# Side-chain changes in a minibinder against a histidine phosphatase family protein

The target was a histidine phosphatase family protein from a Saprospiraceae bacterium, or possibly one domain of it: MREIYLIRHAKSSWEFTSIPDIDRPLNQRGLRDAKVMAKYLNKNGVKLDALVVSPAKRALMTASFFVDILAPEKFITDKKLYLADTDSIYNVLFGLDENWHSVGMIGHNPGFTMFANDFADKLIDNVPTTGIVHLSSSAASWAEVDTSNTKLMHFWTPKKILR

The starting design was an 82-residue minibinder: GMEELVERKKKEMKELEKLAEELGTPEAKIKYLVFLLQFRLALKKFESADEKAKKKLIKEMEKLLKELLKEIEKMKKEKEKQ

In silico complex, binder last:
């Protein structure tokens, strides 16, 4: 089975009005929630062969908690995840190393919400910041992942974990 | 021992942070952050590794430092041409 963890970056700051979008950092809520969600995955025994991350600062700052707590086997960036639509997300997925079976991807909405809904039995209105969608696929290769062989298994959010 | 080598690699990473900050561009800061996360991952693996794996991880850390320095020097040359 191939396991996919879609992680929307944590909540970012709008305090700095003159900086480029790609450089926006996390806010205090985002720092807290990223730590909470990384710890939650670790507590549930999630192991990652790779963590693939949008090069946006907010995604990289989110990723630091997952790197420090989960210690994935590989950490890389992929420009195709920056503000990706569903086609770009599939393209990233199809190019993953075939030796990887459990992969985390840190990216952005609305693409992550739209992509998750390809596999959801019930419509997800919104993947919130630091929300995590767990997909499981019986595909024989990453290039063969599609709606016929892939299911949404879990949808975790900071709001639900913190209760 | 190997722990002293790792401490030297940590110091080298801090010096590269200063070089990236000296350039001051968002590209340099993001590049530094990517390499820092890869380096921290290697450090975490080092803590639980056997002797053979520890030697490989030290070589990986050295490679990361050399590559980051190369990237910083490339960006410095590009900035000087502008």
């Amino acid at each position: 089975m191939r396991e996919i963890y879609l992680i929307r970056h944590a909540k970012s700051s709008w305090e700095f009005t003159s900086i480029p979008d790609i450089d926006r950092p996390l806010n205090q809520r985002g720092l807290r929630d990223a730590k909470v969600m990384a710890k939650y995955l670790n507590k549930n025994g999630v192991k990652l062969d790779a963590l693939v991350v949008s090069p946006a600062k907010r995604a990289l700052m989110t990723a630091s908690f997952f790197v420090d707590i989960l210690a994935p086997e590989k950490f890389i960036t992929d420009k195709k995840l920056y503000l990706a639509d569903t086609d770009s997300i599939y393209n990233v997925l199809f190019g993953l190393d075939e030796n990887w079976h459990s992969v985390g991807m840190i990216g952005h909405n609305p693409g992550f919400t739209m992509f998750a809904n390809d596999f959801a039995d019930k419509l997800i209105d919104n993947v919130p910041t630091t929300g995590i969608v767990h997909l499981s696929s019986s595909a024989a290769s990453w290039a063969e992942v599609d709606t016929s062989n892939t299911k949404l298994m879990h949808f975790w959010t900071p709001k639900k974990i913190l209760r | 021992g190997m722990e002293e080598l790792v401490e030297r690699k940590k110091k080298e990473m801090k010096e590269l942070e200063k070089l990236a900050e000296e350039l001051g561009t968002p590209e340099a800061k993001i590049k530094y952050l990517v390499f820092l996360l890869q380096f921290r991952l290697a450090l975490k693996k080092f803590e639980s590794a056997d002797e053979k794996a520890k030697k490989k991880l030290i070589k990986e850390m050295e490679k990361l430092l050399k590559e980051l320095l190369k990237e910083i020097e490339k960006m410095k040359k590009e900035k000087e041409k502008q």

The target site combined helical residues (I22, D23, K57, L60, M61, A63, S64, V67, D68), strand residues (K74, F75, T77) and loop residues (P55, A71, P72, E73). The binder faced it with helix 2. Every structure and outcome here was computed by prediction, and none was measured.

Each design was built from, and compared with, the best design so far. Changes always refer to binder residues.

## Design 1: I30A+L33I+Q38R

Introducing I30A+L33I+Q38R sharply lowered predicted binding. In helix 2, I30 had grazed target D23, P55 and L60, while L33 had rested on target L60 and Q38 on target F75. The variant had no reliable docked position. Shortening one hydrophobic side chain and reshaping its neighbour may have loosened the fit, though the arginine could also have contributed.

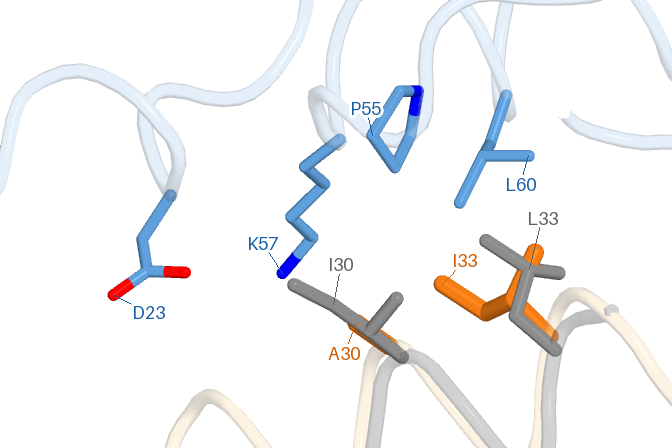
L33I and I30A near target D23, P55, K57 and L60, with old side chains gray, new ones orange and target residues blue. The close-ups each come from a single predicted structure, whose polar contacts are dashed; the discussion ignores those that don't recur across predictions.

## Design 2: V34A+L37A

Once V34A+L37A was in the sequence, predicted affinity was far lower. Midway along helix 2, V34 had covered target L60 and T77, and L37 had met target S64 and F75. Alanine offers only a methyl group, so lost hydrophobic packing probably explained why no convincing complex emerged.

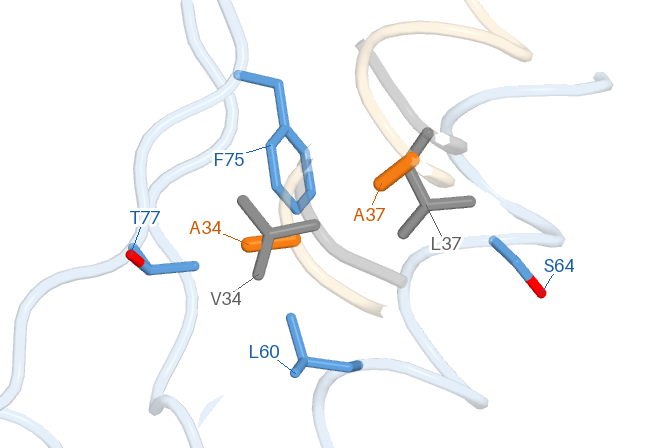
L37A and V34A beside target L60, S64, F75 and T77.

## Design 3: L41W+K44N+K45H

At a glance, L41W+K44N+K45H seemed to hurt modelled binding badly. Further along helix 2, L41 had nestled against target V67, A71 and P72. K44 and K45 had hydrogen-bonded to the backbones of target D68 and E73, respectively. The binder's placement became uncertain, perhaps because tryptophan was too bulky or the lysine replacements had too little reach.

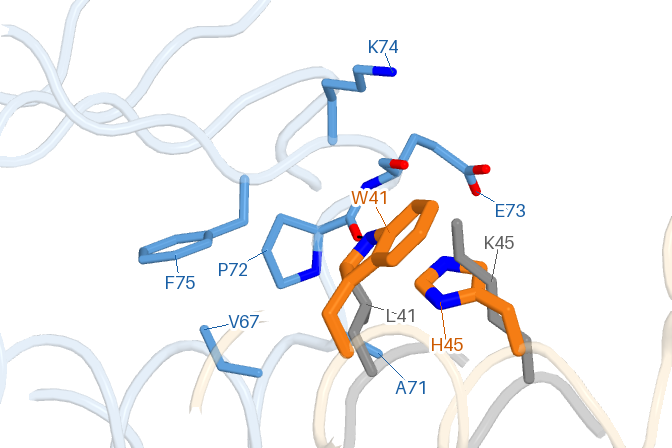
L41W and K45H near target V67, A71, P72, E73 and F75.

## Design 4: V34I+L41K

Introducing V34I+L41K greatly weakened predicted binding, leaving no dependable pose. Isoleucine added a carbon where V34 had met target L60 and T77. Lysine brought a charge to the nonpolar patch at target V67, A71 and P72. Burying a charge is costly, which made lysine a plausible, though unisolated, cause.

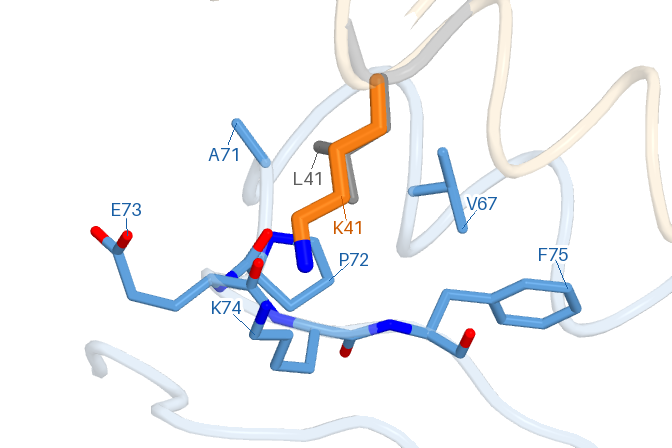
L41K overlaid on the earlier design's pose, near target V67, A71 and P72.

## Design 5: L41K+K45R

With L41K+K45R in place, expected affinity was much lower. Arginine retained the positive charge of K45, which had touched target E73, but the complex again could not be modelled with confidence. The recurrence of L41K strengthened the inference that the patch around target V67 disfavored charge.

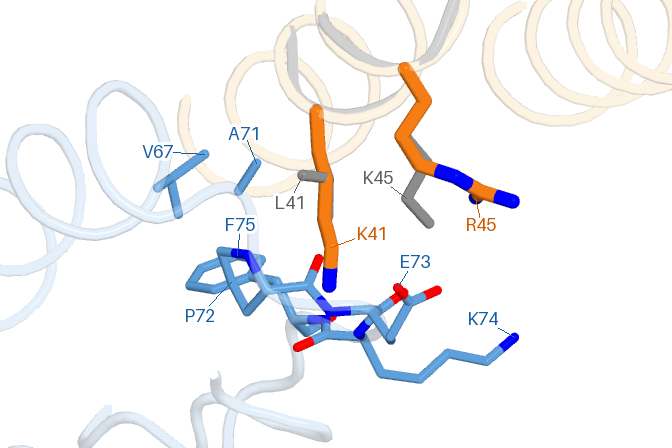
L41K and K45R superimposed on the earlier design's pose, near target V67, P72 and E73.

## Design 6: V34H+R40H+L41E

On a quick reading, V34H+R40H+L41E seemed to damage predicted binding severely. R40 had formed a salt bridge with target D68, which the shorter, mostly neutral histidine would struggle to replace. The other changes put polar groups where V34 and L41 had made hydrophobic contacts. Any of these could have explained the lack of a credible pose.

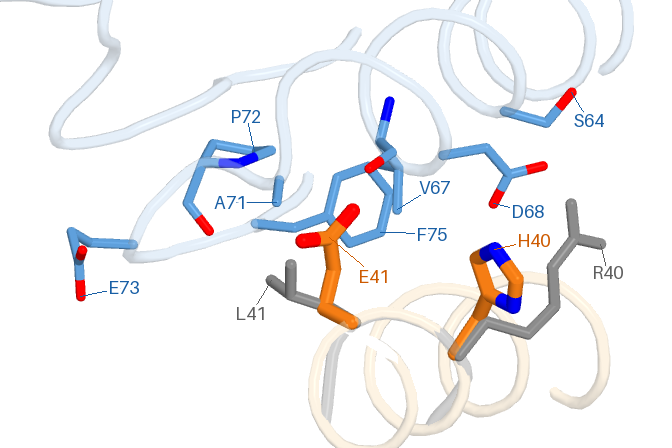
L41E and R40H laid onto the earlier design's pose, near target V67, D68 and A71.

## Design 7: I30A+Q38P+K44W

Introducing I30A+Q38P+K44W cut predicted binding steeply, and no trustworthy arrangement remained. Proline lacks a backbone amide hydrogen and may have distorted helix 2 opposite target F75. Tryptophan removed the amine that had reached the backbone of target D68, while alanine shortened the side chain near target L60.

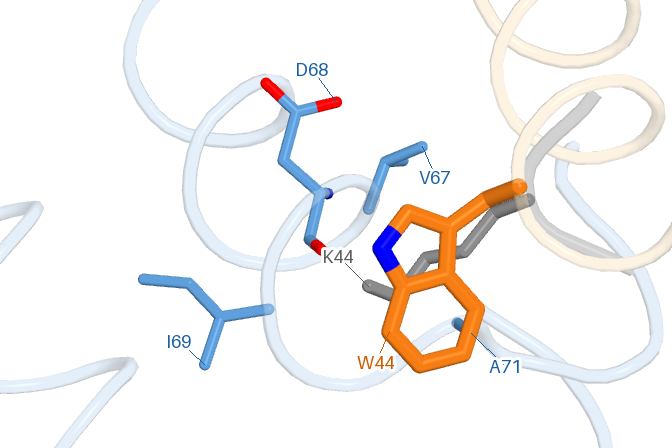
K44W overlaid on the earlier design's pose, near target V67, D68, I69 and A71.

## Design 8: L33W+L37Y+R40N

Once L33W+L37Y+R40N was present, computed affinity fell a long way. Large rings replaced the leucines that had lain against target L60, S64 and F75, and neutral asparagine could not form the salt bridge with target D68. Crowding, lost charge pairing or both may have left the binder without a well-defined position.

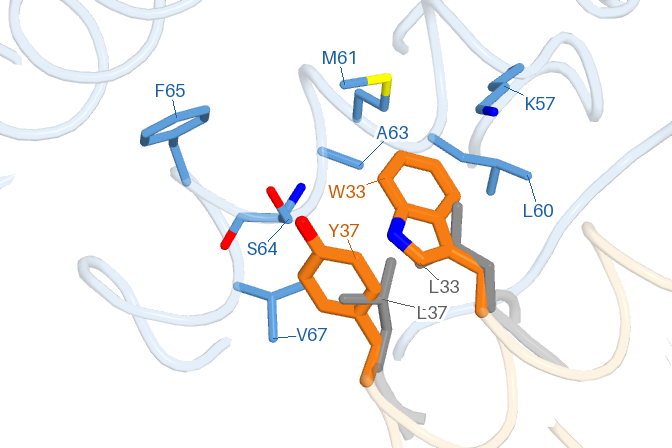
L37Y and L33W placed on the earlier design's pose, near target L60, M61, S64 and V67.

## Design 9: R8E+Q38K+L41V

At first sight, R8E+Q38K+L41V seemed to help predicted binding, and this became the best design so far. V41 kept the contact with target V67 but gave up A71 and P72. K38 lay on target F75, as glutamine had, and position 8 in helix 1 had no lasting target contact before or after. A compact nonpolar residue at 41 may have let the helix seat better, but no change was tested alone.

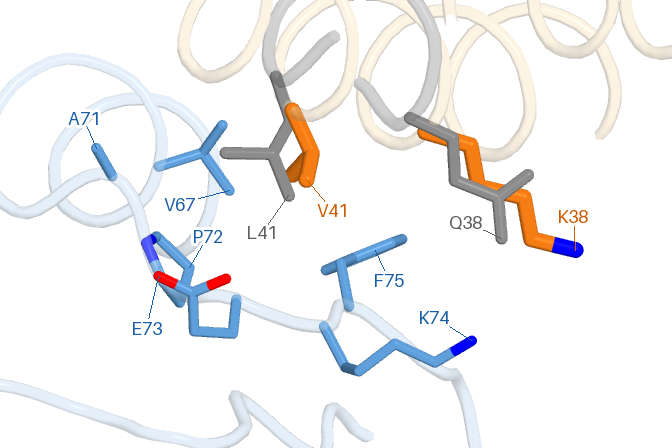
L41V and Q38K beside target V67, A71, P72 and F75.

## Design 10: I30L+V41A

Introducing I30L+V41A lowered predicted binding drastically. I30 had by then settled against target K57, and V41 against target V67. The variant could not be docked reliably. Leucine moved the branch point and alanine removed carbons, suggesting that hydrophobicity was insufficient without the appropriate shape and size.

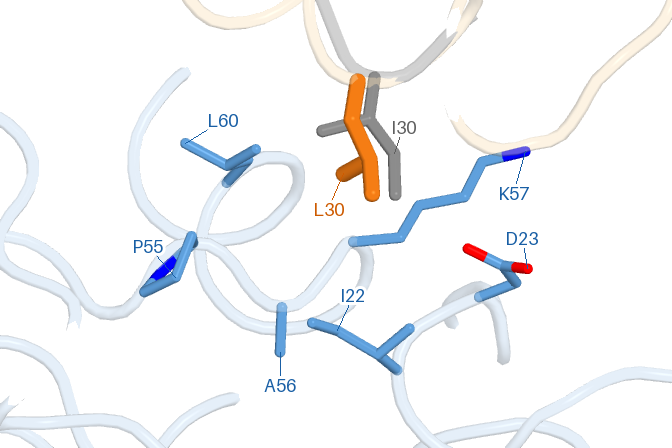
I30L superimposed on the earlier design's pose, near target D23, P55, K57 and L60.

## Design 11: L33H+A53K+L68A

With L33H+A53K+L68A in the sequence, modelled affinity was far lower, and the pose was uncertain. A polar ring replaced the leucine lying on target L60, probably a poor match. Binder A53 and L68, both in helix 3, had made no persistent target contact, although changing them could have disturbed the binder's own fold.

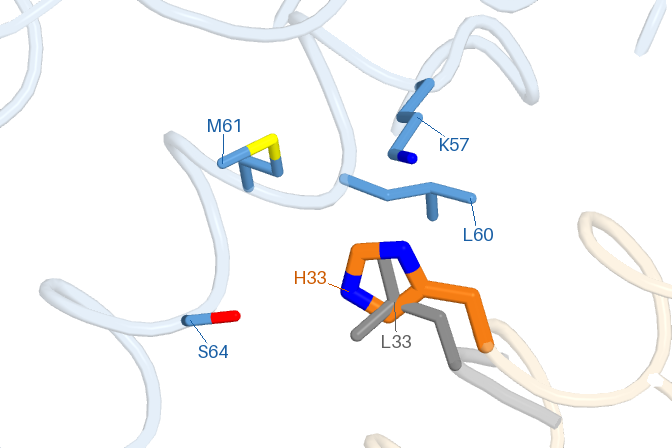
L33H near target K57, L60, M61 and S64.

## Design 12: K29G+S48R+L65V

On a first look, K29G+S48R+L65V seemed to improve predicted binding, and all three changes were carried forward. Positions 29 and 48 in helix 2 and 65 in helix 3 had no consistent target contact before or after. Binder I30 gained a contact with target D23, possibly through a small adjustment beside the new glycine, but the contacts did not identify the responsible change.

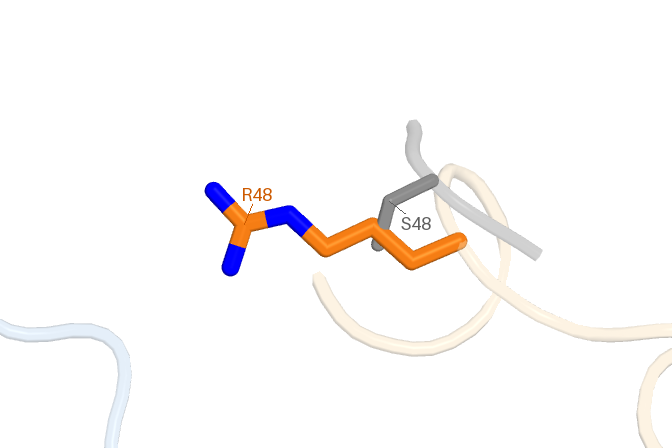
S48R, with no target residue close enough to be drawn.

## Design 13: V34L+V41I+K44F

Introducing V34L+V41I+K44F reduced predicted binding heavily, with no convincing complex. Both valines grew, one facing target L60 and T77, the other target V67. K44 had touched target D68 and A71 and hydrogen-bonded to the D68 backbone, which phenylalanine's ring cannot do. Excess bulk or the missing donor could have been responsible.

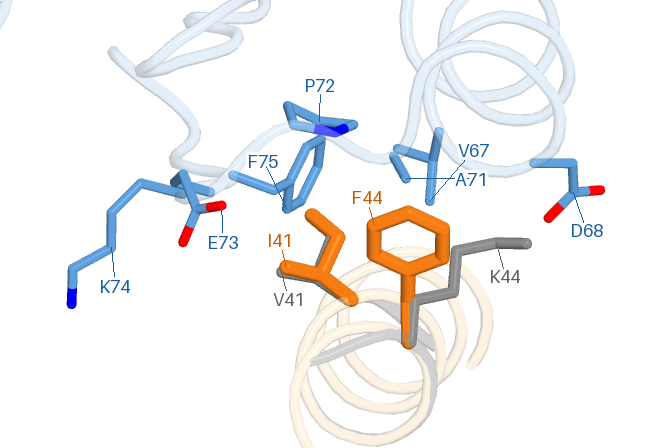
V41I and K44F laid onto the earlier design's pose, near target V67, D68 and A71.

## Design 14: L37M+K38F+K44R

Once L37M+K38F+K44R was introduced, predicted affinity was lower. M37 kept leucine's contacts with target S64, V67 and F75 but lost L60, while F38 still lay on target F75. R44 touched target A71 but lost both the packing and the backbone hydrogen bond at D68. Binder I30 also left target D23 and K57. These scattered losses suggested a looser fit along the helix.

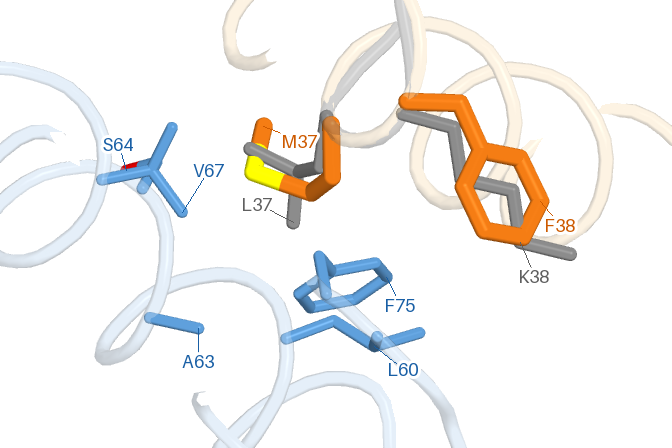
L37M and K38F beside target L60, S64, V67 and F75.

## Design 15: L5Q+K45A

At a glance, L5Q+K45A seemed to help predicted binding, and both changes were kept. Alanine gave up the packing and backbone hydrogen bond that K45 had made with target E73, so those contacts appeared dispensable. Position 5 in helix 1 had no regular target contact in either form. The contacts at the changed positions did not explain the gain.

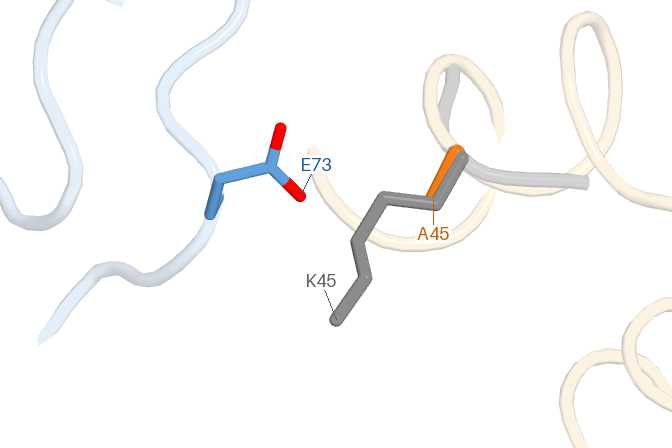
K45A beside target E73.

## The final design and the target's preferences

Design 15 was the best overall, with far better predicted binding than the start and a confidently modelled interface. It carried L5Q+R8E+K29G+Q38K+L41V+K45A+S48R+L65V: GMEEQVEEKKKEMKELEKLAEELGTPEAGIKYLVFLLKFRVALKAFERADEKAKKKLIKEMEKLVKELLKEIEKMKKEKEKQ

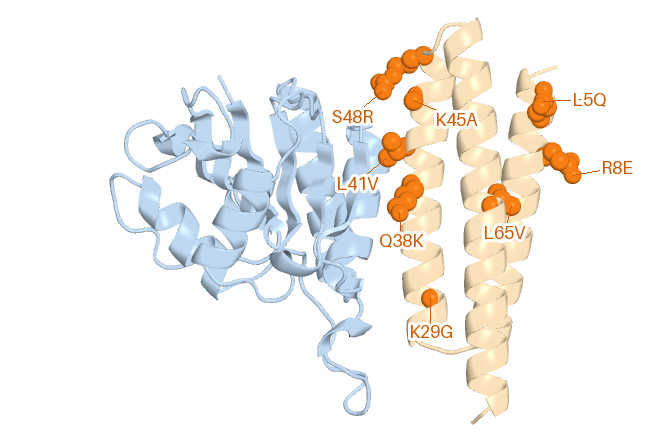
The final complex, with the target pale blue, the binder pale orange and side chains that differ from the start as orange spheres.

The predictions favored a stripe of small to medium aliphatic side chains along binder helix 2. I30 met target D23 and K57, L33 met L60 and M61, and V34 met L60 and T77. L37 spanned target L60, S64, V67 and F75, while V41 rested on V67. Binder P26 added packing against target D23.

Long, positively charged side chains were favored alongside that stripe. Binder K38 lay on target F75, R40 formed a salt bridge with D68, and K44 hydrogen-bonded to the D68 backbone. In the final model, binder R48 also hydrogen-bonded to the backbone of target A71. Position 45 needed no more than alanine.

Because changes always came in groups, individual preferences remained inferences. The predictions argued against alanine, large rings or polar groups in the aliphatic stripe, charge at 41, proline at 38 and replacing R40 or K44. Even conservative swaps within the stripe usually appeared in poorer designs, so the predictions favored preserving its shape as well as its hydrophobicity.